A binder for this site must cover exposed hydrophobic side chains while accommodating the charged residues and backbone polar groups around them. The site, formed by helices, loops and strands, belongs to a muconolactone isomerase domain-containing protein from Phaeodactylibacter.

Target sequence: MIEFDLPQTFDEEFMALIPKQRYIINTMLADGRVKAYSLSMDRSKLWAIMTGTSEFEVMENIAQLPLSEYMSPNISELMFHNTSDAVMQFSLN

The starting design is a 77-residue minibinder with three helices: RRRYALSPPVRDLFIAFLFQPDDGPDYLDDFEERLERVGARLAADGDDDDAAEEARASRRMVRILAKGDRDFRAEIA

Folding the sequences together gives this model.
Amino acid sequence: MIEFDLPQTFDEEFMALIPKQRYIINTMLADGRVKAYSLSMDRSKLWAIMTGTSEFEVMENIAQLPLSEYMSPNISELMFHNTSDAVMQFSLN
Amino acid sequence: RRRYALSPPVRDLFIAFLFQPDDGPDYLDDFEERLERVGARLAADGDDDDAAEEARASRRMVRILAKGDRDFRAEIA
Repeated sequence: MIEFDLPQTFDEEFMALIPKQRYIINTMLADGRVKAYSLSMDRSKLWAIMTGTSEFEVMENIAQLPLSEYMSPNISELMFHNTSDAVMQFSLN
Repeated sequence: RRRYALSPPVRDLFIAFLFQPDDGPDYLDDFEERLERVGARLAADGDDDDAAEEARASRRMVRILAKGDRDFRAEIA
């Protein structure tokens, strides 16, 4: 899971990249590199569930986002991610 | 050019727009209308000089966003 700290101020370059950012993150959602994302009500944070074979691969995918330099990611590796659409199963090995 | 020191409601609108799913082919027009409503509300609450400057900045920001959208769509076409 990645927690992004979102900027309080931004410039014209940020605004010009918003359409590209929306396209790329939607592409990652469609191909499964992003499983889910959520925005806080105060717009200070975004949380994303991303897939990858390593933290390095996840960091590379984050770097592809046009606005990655405006956001500060904190990565936490997950043992599992369960959703309300699935029968709950625990594998704690 | 200088970075924008946006009022909190305008910043919140841009951040929400950044991460919202596509709303259809008119999403930039819908965003412009929402930004104009926020700007009008701020004009009613703020100093007249600050409100006029924010309105001009908001219009420029929409033009920047629309240009970025056109340029990117042309690139991937």

All structures and binding effects here come from computation, not from experiment. Each mutant is built from and compared with the incumbent, the best design so far. Residues belong to the binder unless labelled as the target's.

## Positions 12 and 61

Changing aspartate 12 to asparagine together with methionine 61 to tyrosine is predicted to be helpful, and this mutant becomes the incumbent. In helix 1, Asn12 lies against target Arg43 as the aspartate did. In helix 3, Tyr61 inherits the contact with target Met15, possibly covering it better with its ring. Glu75 also gains a salt bridge to target Lys20. Neither change can be credited separately.

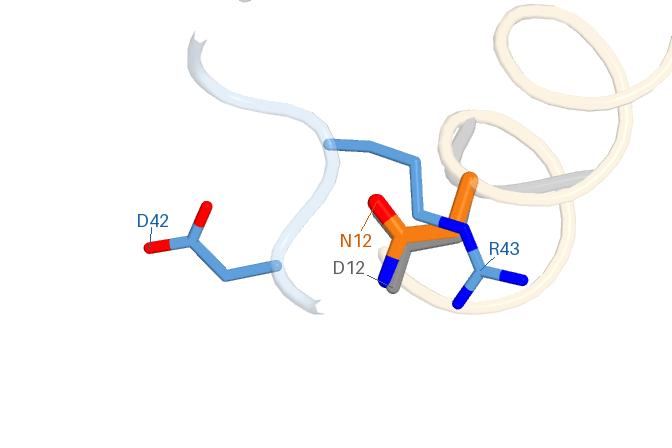
Aspartate 12 to asparagine beside target Asp42 and Arg43, with the old side chain gray, the new one orange and target residues blue. Each close-up shows one of several predicted models, with close polar atoms joined by dashes; the text counts only contacts that most of the models share.

## Position 76

Isoleucine 76 to leucine is predicted to be harmless but no improvement, so the incumbent stays. Neither isomer makes steady contact with the target from this spot in helix 3.

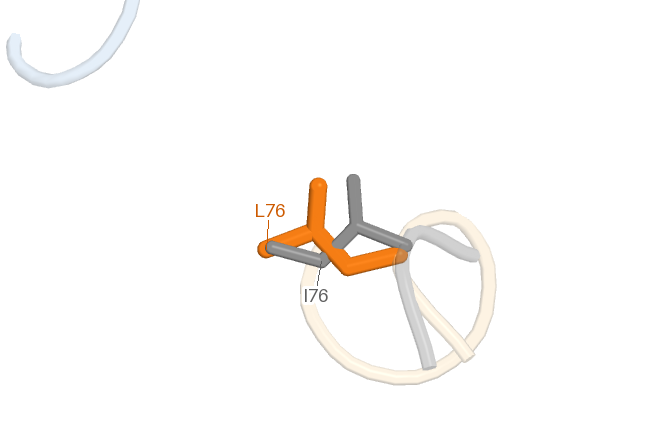
Isoleucine 76 to leucine, with no target residue close enough to draw.

## Position 23

The prediction for aspartate 23 to leucine is neutral, and the change is set aside. This loop aspartate only grazes target Arg22. Leucine rests against that arginine, but Phe17 loses its packing there, so one contact may simply replace another.

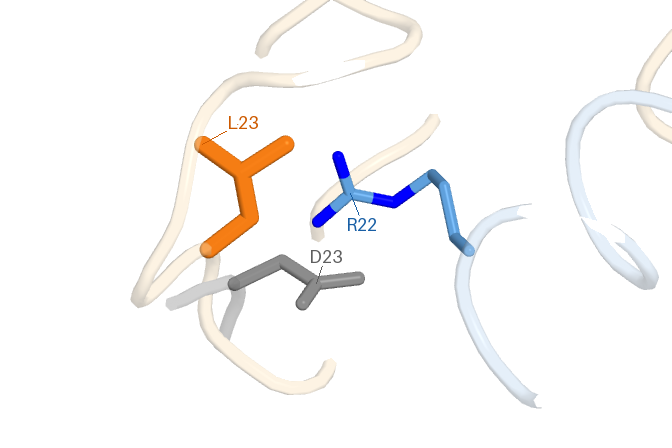
Aspartate 23 to leucine near target Arg22.

## Position 1

Arginine 1 to serine is predicted to be helpful and is carried forward. The terminal arginine has no steady partner, whereas the small serine settles against target Asp11. Phe19 gains contact with target Leu39 and Tyr61 with target Glu12, while Tyr4 loses contacts with target Asp11 and Glu12. The benefit may come from this wider adjustment.

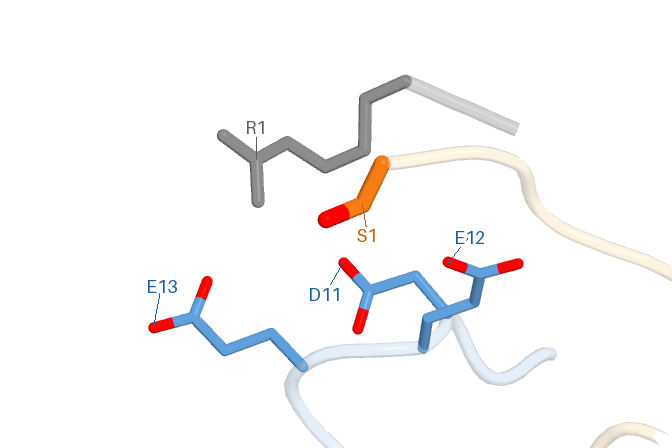
Arginine 1 to serine near target Asp11, Glu12 and Glu13.

## Position 2

Replacing arginine 2 with proline is predicted to make no real difference, leaving the incumbent in place. Both loop residues only skim the target around Phe10 and Asp11. Neighbouring Arg3 gains a hydrogen bond to the backbone of target Thr9, without evident benefit.

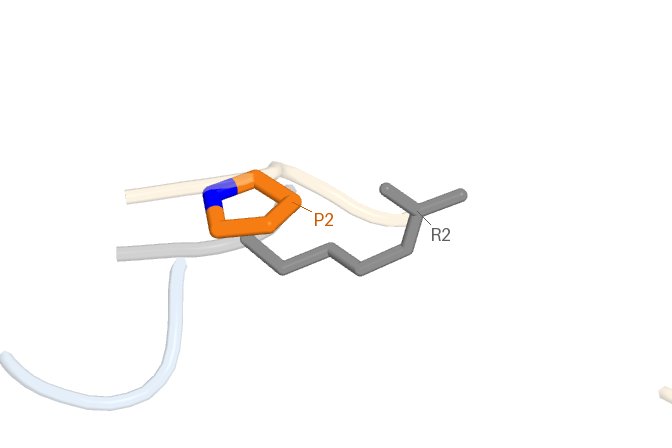
Arginine 2 to proline, with no target residue within drawing distance.

## Positions 17 and 72

Together, phenylalanine 17 to glutamine and phenylalanine 72 to tryptophan are predicted to be harmful, and both are dropped. Gln17, in helix 1, keeps the backbone hydrogen bond to target Arg22 but loses the ring's packing against target Ile18 and Arg22. Trp72, in helix 3, still meets target Lys20 and Tyr23. Lost nonpolar contact at 17 is the likelier cause, though it is not isolated.

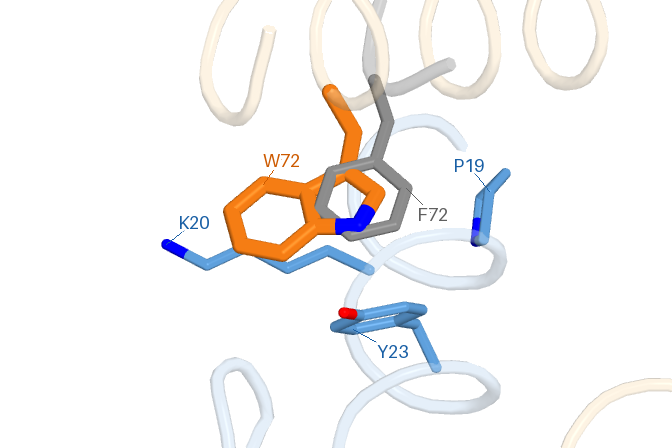
Phenylalanine 72 to tryptophan beside target Pro19, Lys20 and Tyr23.

## Position 65

Leucine 65 to isoleucine, predicted to be helpful, gives a new incumbent. This helix 3 residue keeps its contact with target Pro19 and trades target Ile18 for Met15. Branching nearer the backbone may suit this hydrophobic patch better, although Arg3 also shifts, forming a hydrogen bond to the backbone of target Thr9.

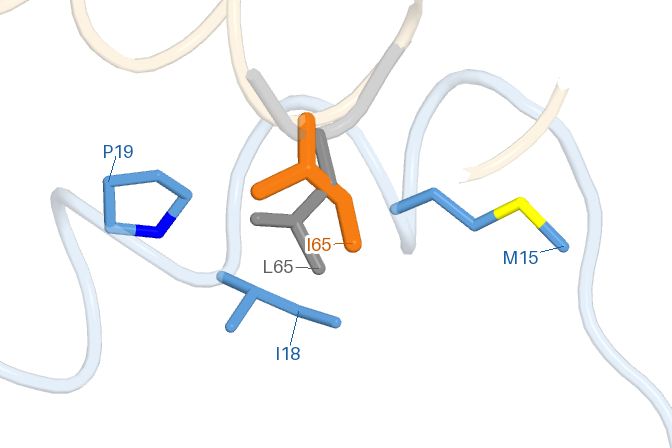
Leucine 65 to isoleucine against target Met15, Ile18 and Pro19.

## Position 11

Arginine 11 to aspartate is predicted to be very harmful and is discarded. From helix 1, the arginine hydrogen-bonds to the backbones of target Pro7 and Arg43 and lies along target Gln8. Aspartate makes a salt bridge with target Arg43, but it is short and cannot donate to backbone carbonyls. The backbone pairing of Tyr4 with target Phe10 also disappears. The new charge pair apparently cannot replace this network.

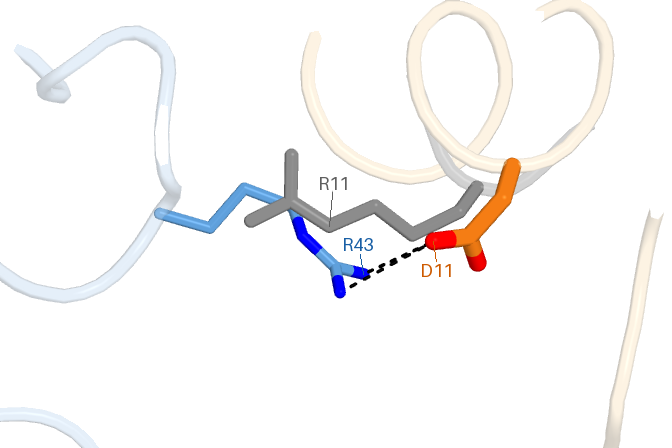
Arginine 11 to aspartate near target Arg43, with the old binder laid onto the new pose.

## Position 1 again

A change from serine 1 to lysine is predicted to be harmful, so serine stays. In the incumbent, it touches and hydrogen-bonds to target Asp11. Lysine finds no steady partner despite the nearby acids, and Arg3 loses its bond to the backbone of target Thr9. As with the original arginine, a long, flexible cation seems poorly placed here.

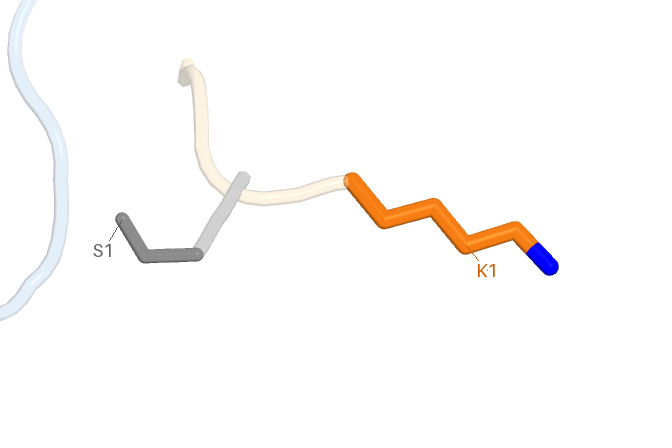
Serine 1 to lysine, with the old binder laid onto the new pose and no target residue near enough to draw.

## Position 19

The predicted effect of phenylalanine 19 to glutamine is severely harmful, and the incumbent stands. At the end of helix 1, the ring nestles among target Leu6, Ile25, Leu39 and Leu46, with a backbone hydrogen bond to target Tyr37. The mutant cannot be confidently placed on the target at all. A polar amide is probably a poor fit for so greasy a pocket.

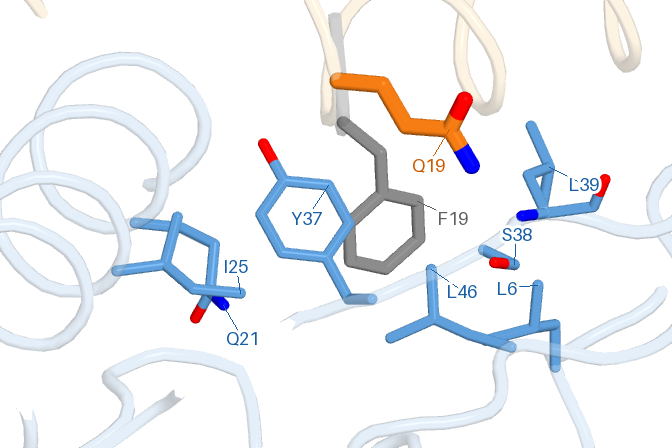
Phenylalanine 19 to glutamine, laid onto the earlier design's pose among target Leu6, Ile25, Tyr37, Leu39 and Leu46.

## Position 2 again

Arginine 2 to proline, now alongside Ile65, is predicted to be very helpful and joins the incumbent. Proline still only brushes target Phe10 and Asp11. However, Arg3 adds a hydrogen bond to target Thr9 and Ile65 reaches target Ile18, while Ser1 lets go of target Asp11. Proline may restrain the loop favorably, but the contacts do not fully explain why the same change was neutral earlier.

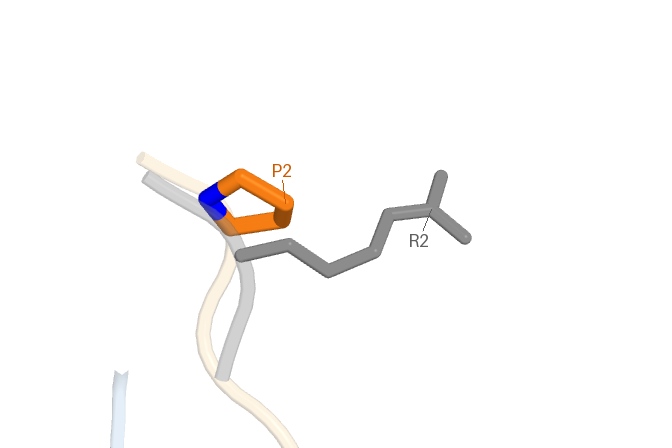
Arginine 2 to proline, with no target residue close enough to show.

## Position 68

Glycine 68 to alanine is predicted to be harmless, with no gain, and is not kept. The added methyl on helix 3 meets target Ala16 and Pro19, which glycine scarcely reaches. Arg3 loses a hydrogen bond to target Thr9, perhaps offsetting the closer fit.

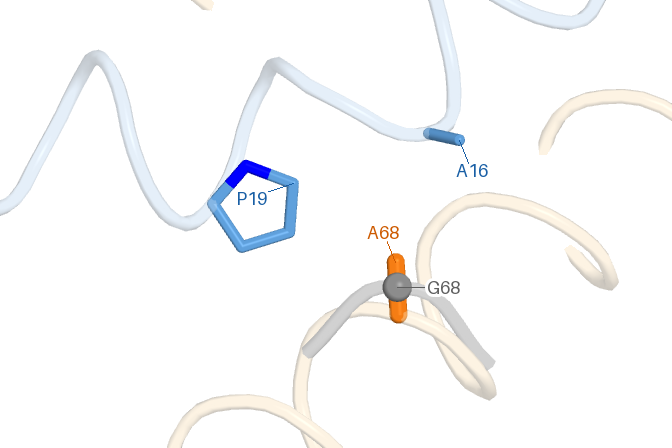
Glycine 68 to alanine beside target Ala16 and Pro19.

## Positions 2 and 3

The mutant combining proline 2 to alanine with arginine 3 to lysine is predicted to be harmful and is passed over. Ala2 stays peripheral, like proline. Arg3 hydrogen-bonds to target Thr9 and lies against target Phe10 and Tyr70, whereas Lys3 makes only glancing contact. Retaining the charge is not enough: the flat guanidinium, proline's rigidity or both may matter.

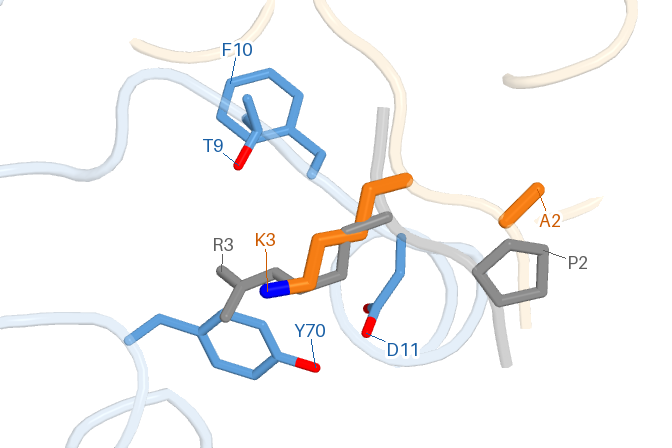
Arginine 3 to lysine and proline 2 to alanine near target Thr9, Phe10, Asp11 and Tyr70.

## Position 23 again

On this incumbent, aspartate 23 to leucine is predicted to be harmful, so aspartate remains. It now forms a salt bridge with target Arg22, which leucine replaces with simple packing. Arg11 and Ile15 also lose contact with target Phe10. Having a salt bridge to lose could explain the difference from the earlier neutral result.

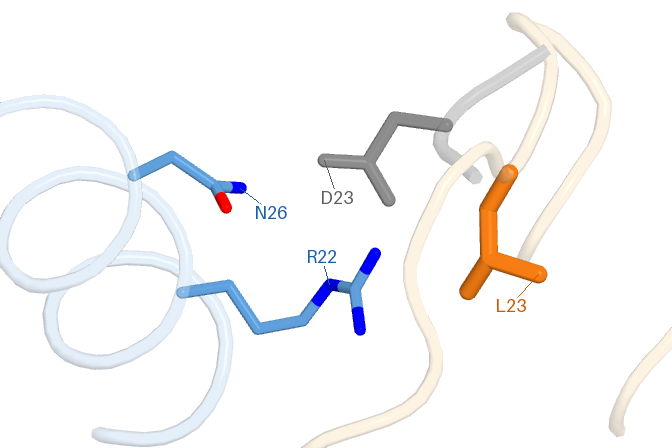
Aspartate 23 to leucine near target Arg22 and Asn26.

## Positions 27 and 72

Tyrosine 27 to alanine plus phenylalanine 72 to leucine is predicted to be harmful, and neither is retained. Tyr27 reaches from helix 2 to lie against target Arg22, which alanine can hardly touch. Leu72 preserves contact with target Lys20 and Tyr23 and adds target Pro19. Suspicion therefore leans toward the missing tyrosine ring.

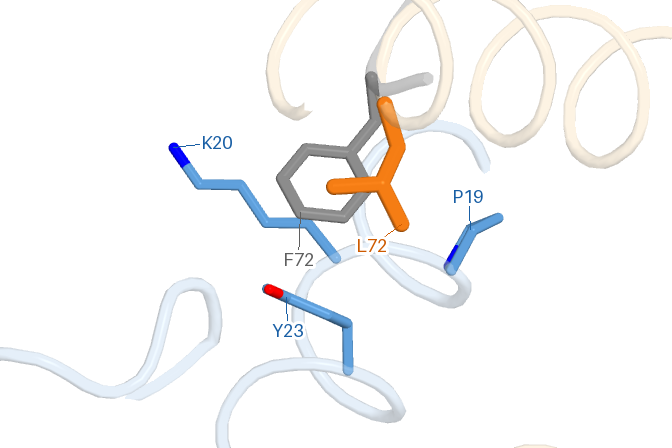
Phenylalanine 72 to leucine beside target Pro19, Lys20 and Tyr23.

## Positions 4 and 27

Pairing tyrosine 4 to valine with tyrosine 27 to alanine is also predicted to be harmful, and the incumbent holds. In the opening loop, Val4 keeps the backbone pairing with target Phe10 but gives up tyrosine's other contacts with target Phe10 and Asp11. Ala27 again falls short of target Arg22. Both Ala27 mutants also lose a hydrogen bond between Arg3 and target Thr9.

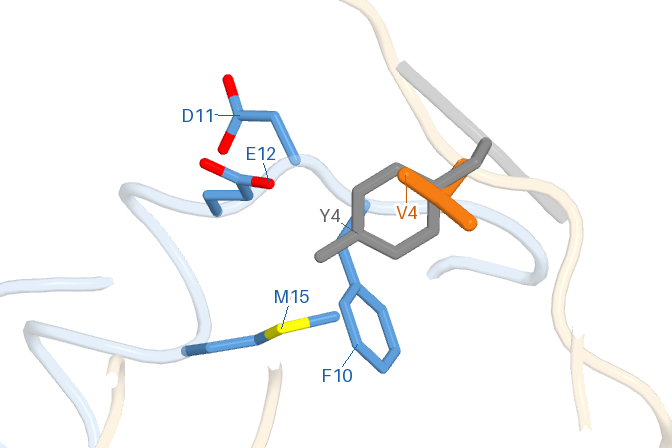
Tyrosine 4 to valine near target Phe10, Asp11, Glu12 and Met15.

## Positions 4 and 39

Tyrosine 4 to valine with glycine 39 to isoleucine is predicted to be helpful, and both enter the incumbent. Val4 again keeps only the backbone pairing, and position 39, in helix 2, has no steady target contact before or after. Phe19 trades target Leu39 for Ile25, and Asp23 loses its salt bridge. These contacts do not explain the gain, though replacing glycine might steady the helix. Valine's tolerance here points further toward Ala27 as the previous mutant's problem.

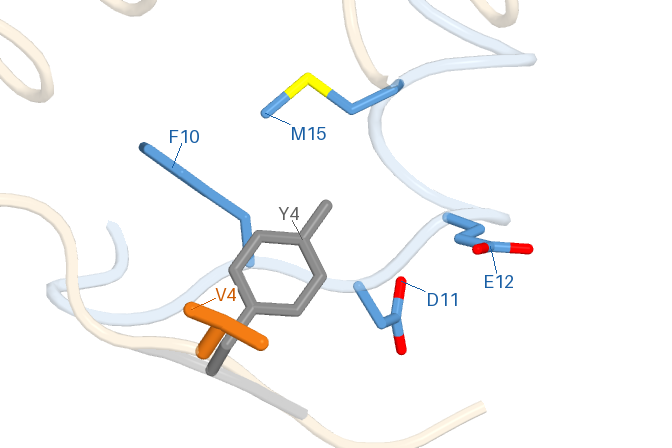
Tyrosine 4 to valine beside target Phe10, Asp11, Glu12 and Met15.

## Positions 5 and 41

The pair alanine 5 to arginine and arginine 41 to alanine is predicted to be neutral and is left behind. Arg5 extends from the loop to target Thr9, which alanine only grazes, while position 41 in helix 2 has no steady target contact either way. Asp23 regains its salt bridge to target Arg22 without a net benefit.

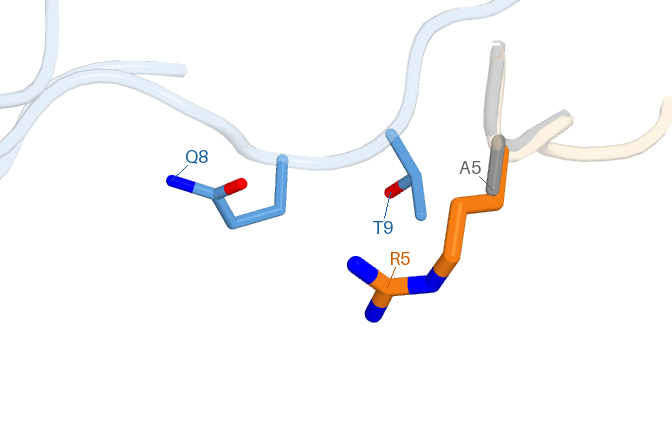
Alanine 5 to arginine near target Gln8 and Thr9.

## Positions 23 and 72

Aspartate 23 to leucine with phenylalanine 72 to leucine is predicted to be harmless but no better, so the incumbent is unchanged. Here Asp23 has no steady contact to lose. Leu23 meets target Arg22 while Phe17 and Tyr27 lose their packing against it, suggesting competition for one surface. Leu72 again spans target Pro19, Lys20 and Tyr23.

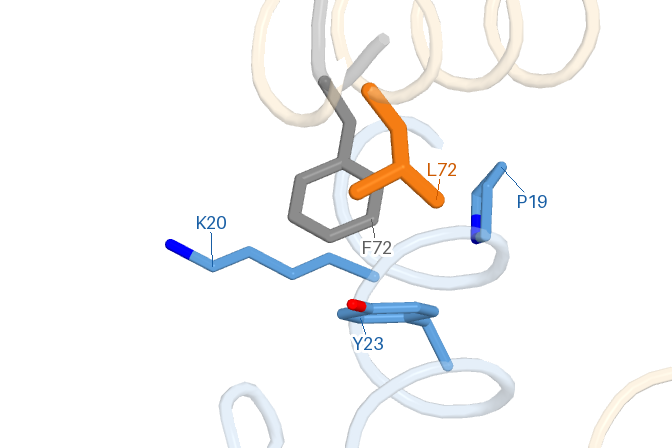
Phenylalanine 72 to leucine against target Pro19, Lys20 and Tyr23.

## What the target wants

The best design overall carries Ser1, Pro2, Val4, Asn12, Ile39, Tyr61 and Ile65. It is predicted to bind far better than the start, with a confidently modelled interface.

Final sequence: SPRVALSPPVRNLFIAFLFQPDDGPDYLDDFEERLERVIARLAADGDDDDAAEEARASRRYVRIIAKGDRDFRAEIA

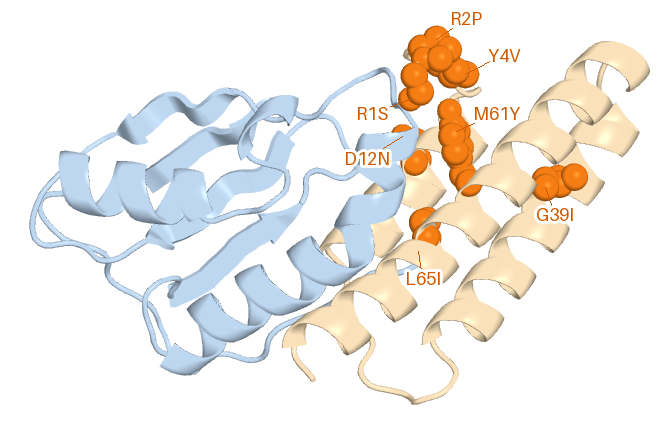
The final complex, with the target pale blue, the binder pale orange and side chains that differ from the start as orange spheres.

The predictions favor a hydrophobic center: Phe19 in the pocket around target Leu6, Ile25 and Leu46, flanked by the untested Ile15 and Leu18, with Tyr61 and Ile65 covering target Met15. Less certainly, they favor aromatic rings at 17 and 27 against target Arg22. Position 72 seems able to take either phenylalanine or leucine beside target Lys20 and Tyr23.

At the polar edge, they favor Arg11 bonding to the target backbone, and an opening loop with a small serine at 1, proline at 2 and arginine at 3. Position 4 pairs with target Phe10 through its backbone and need not be aromatic.

They disfavor a polar amide at 19, an acid at 11 and a long cation at 1. Extra contacts at 5, 23 and 68 bring no predicted gain, and a neutral change may behave differently once the rest of the binder has changed.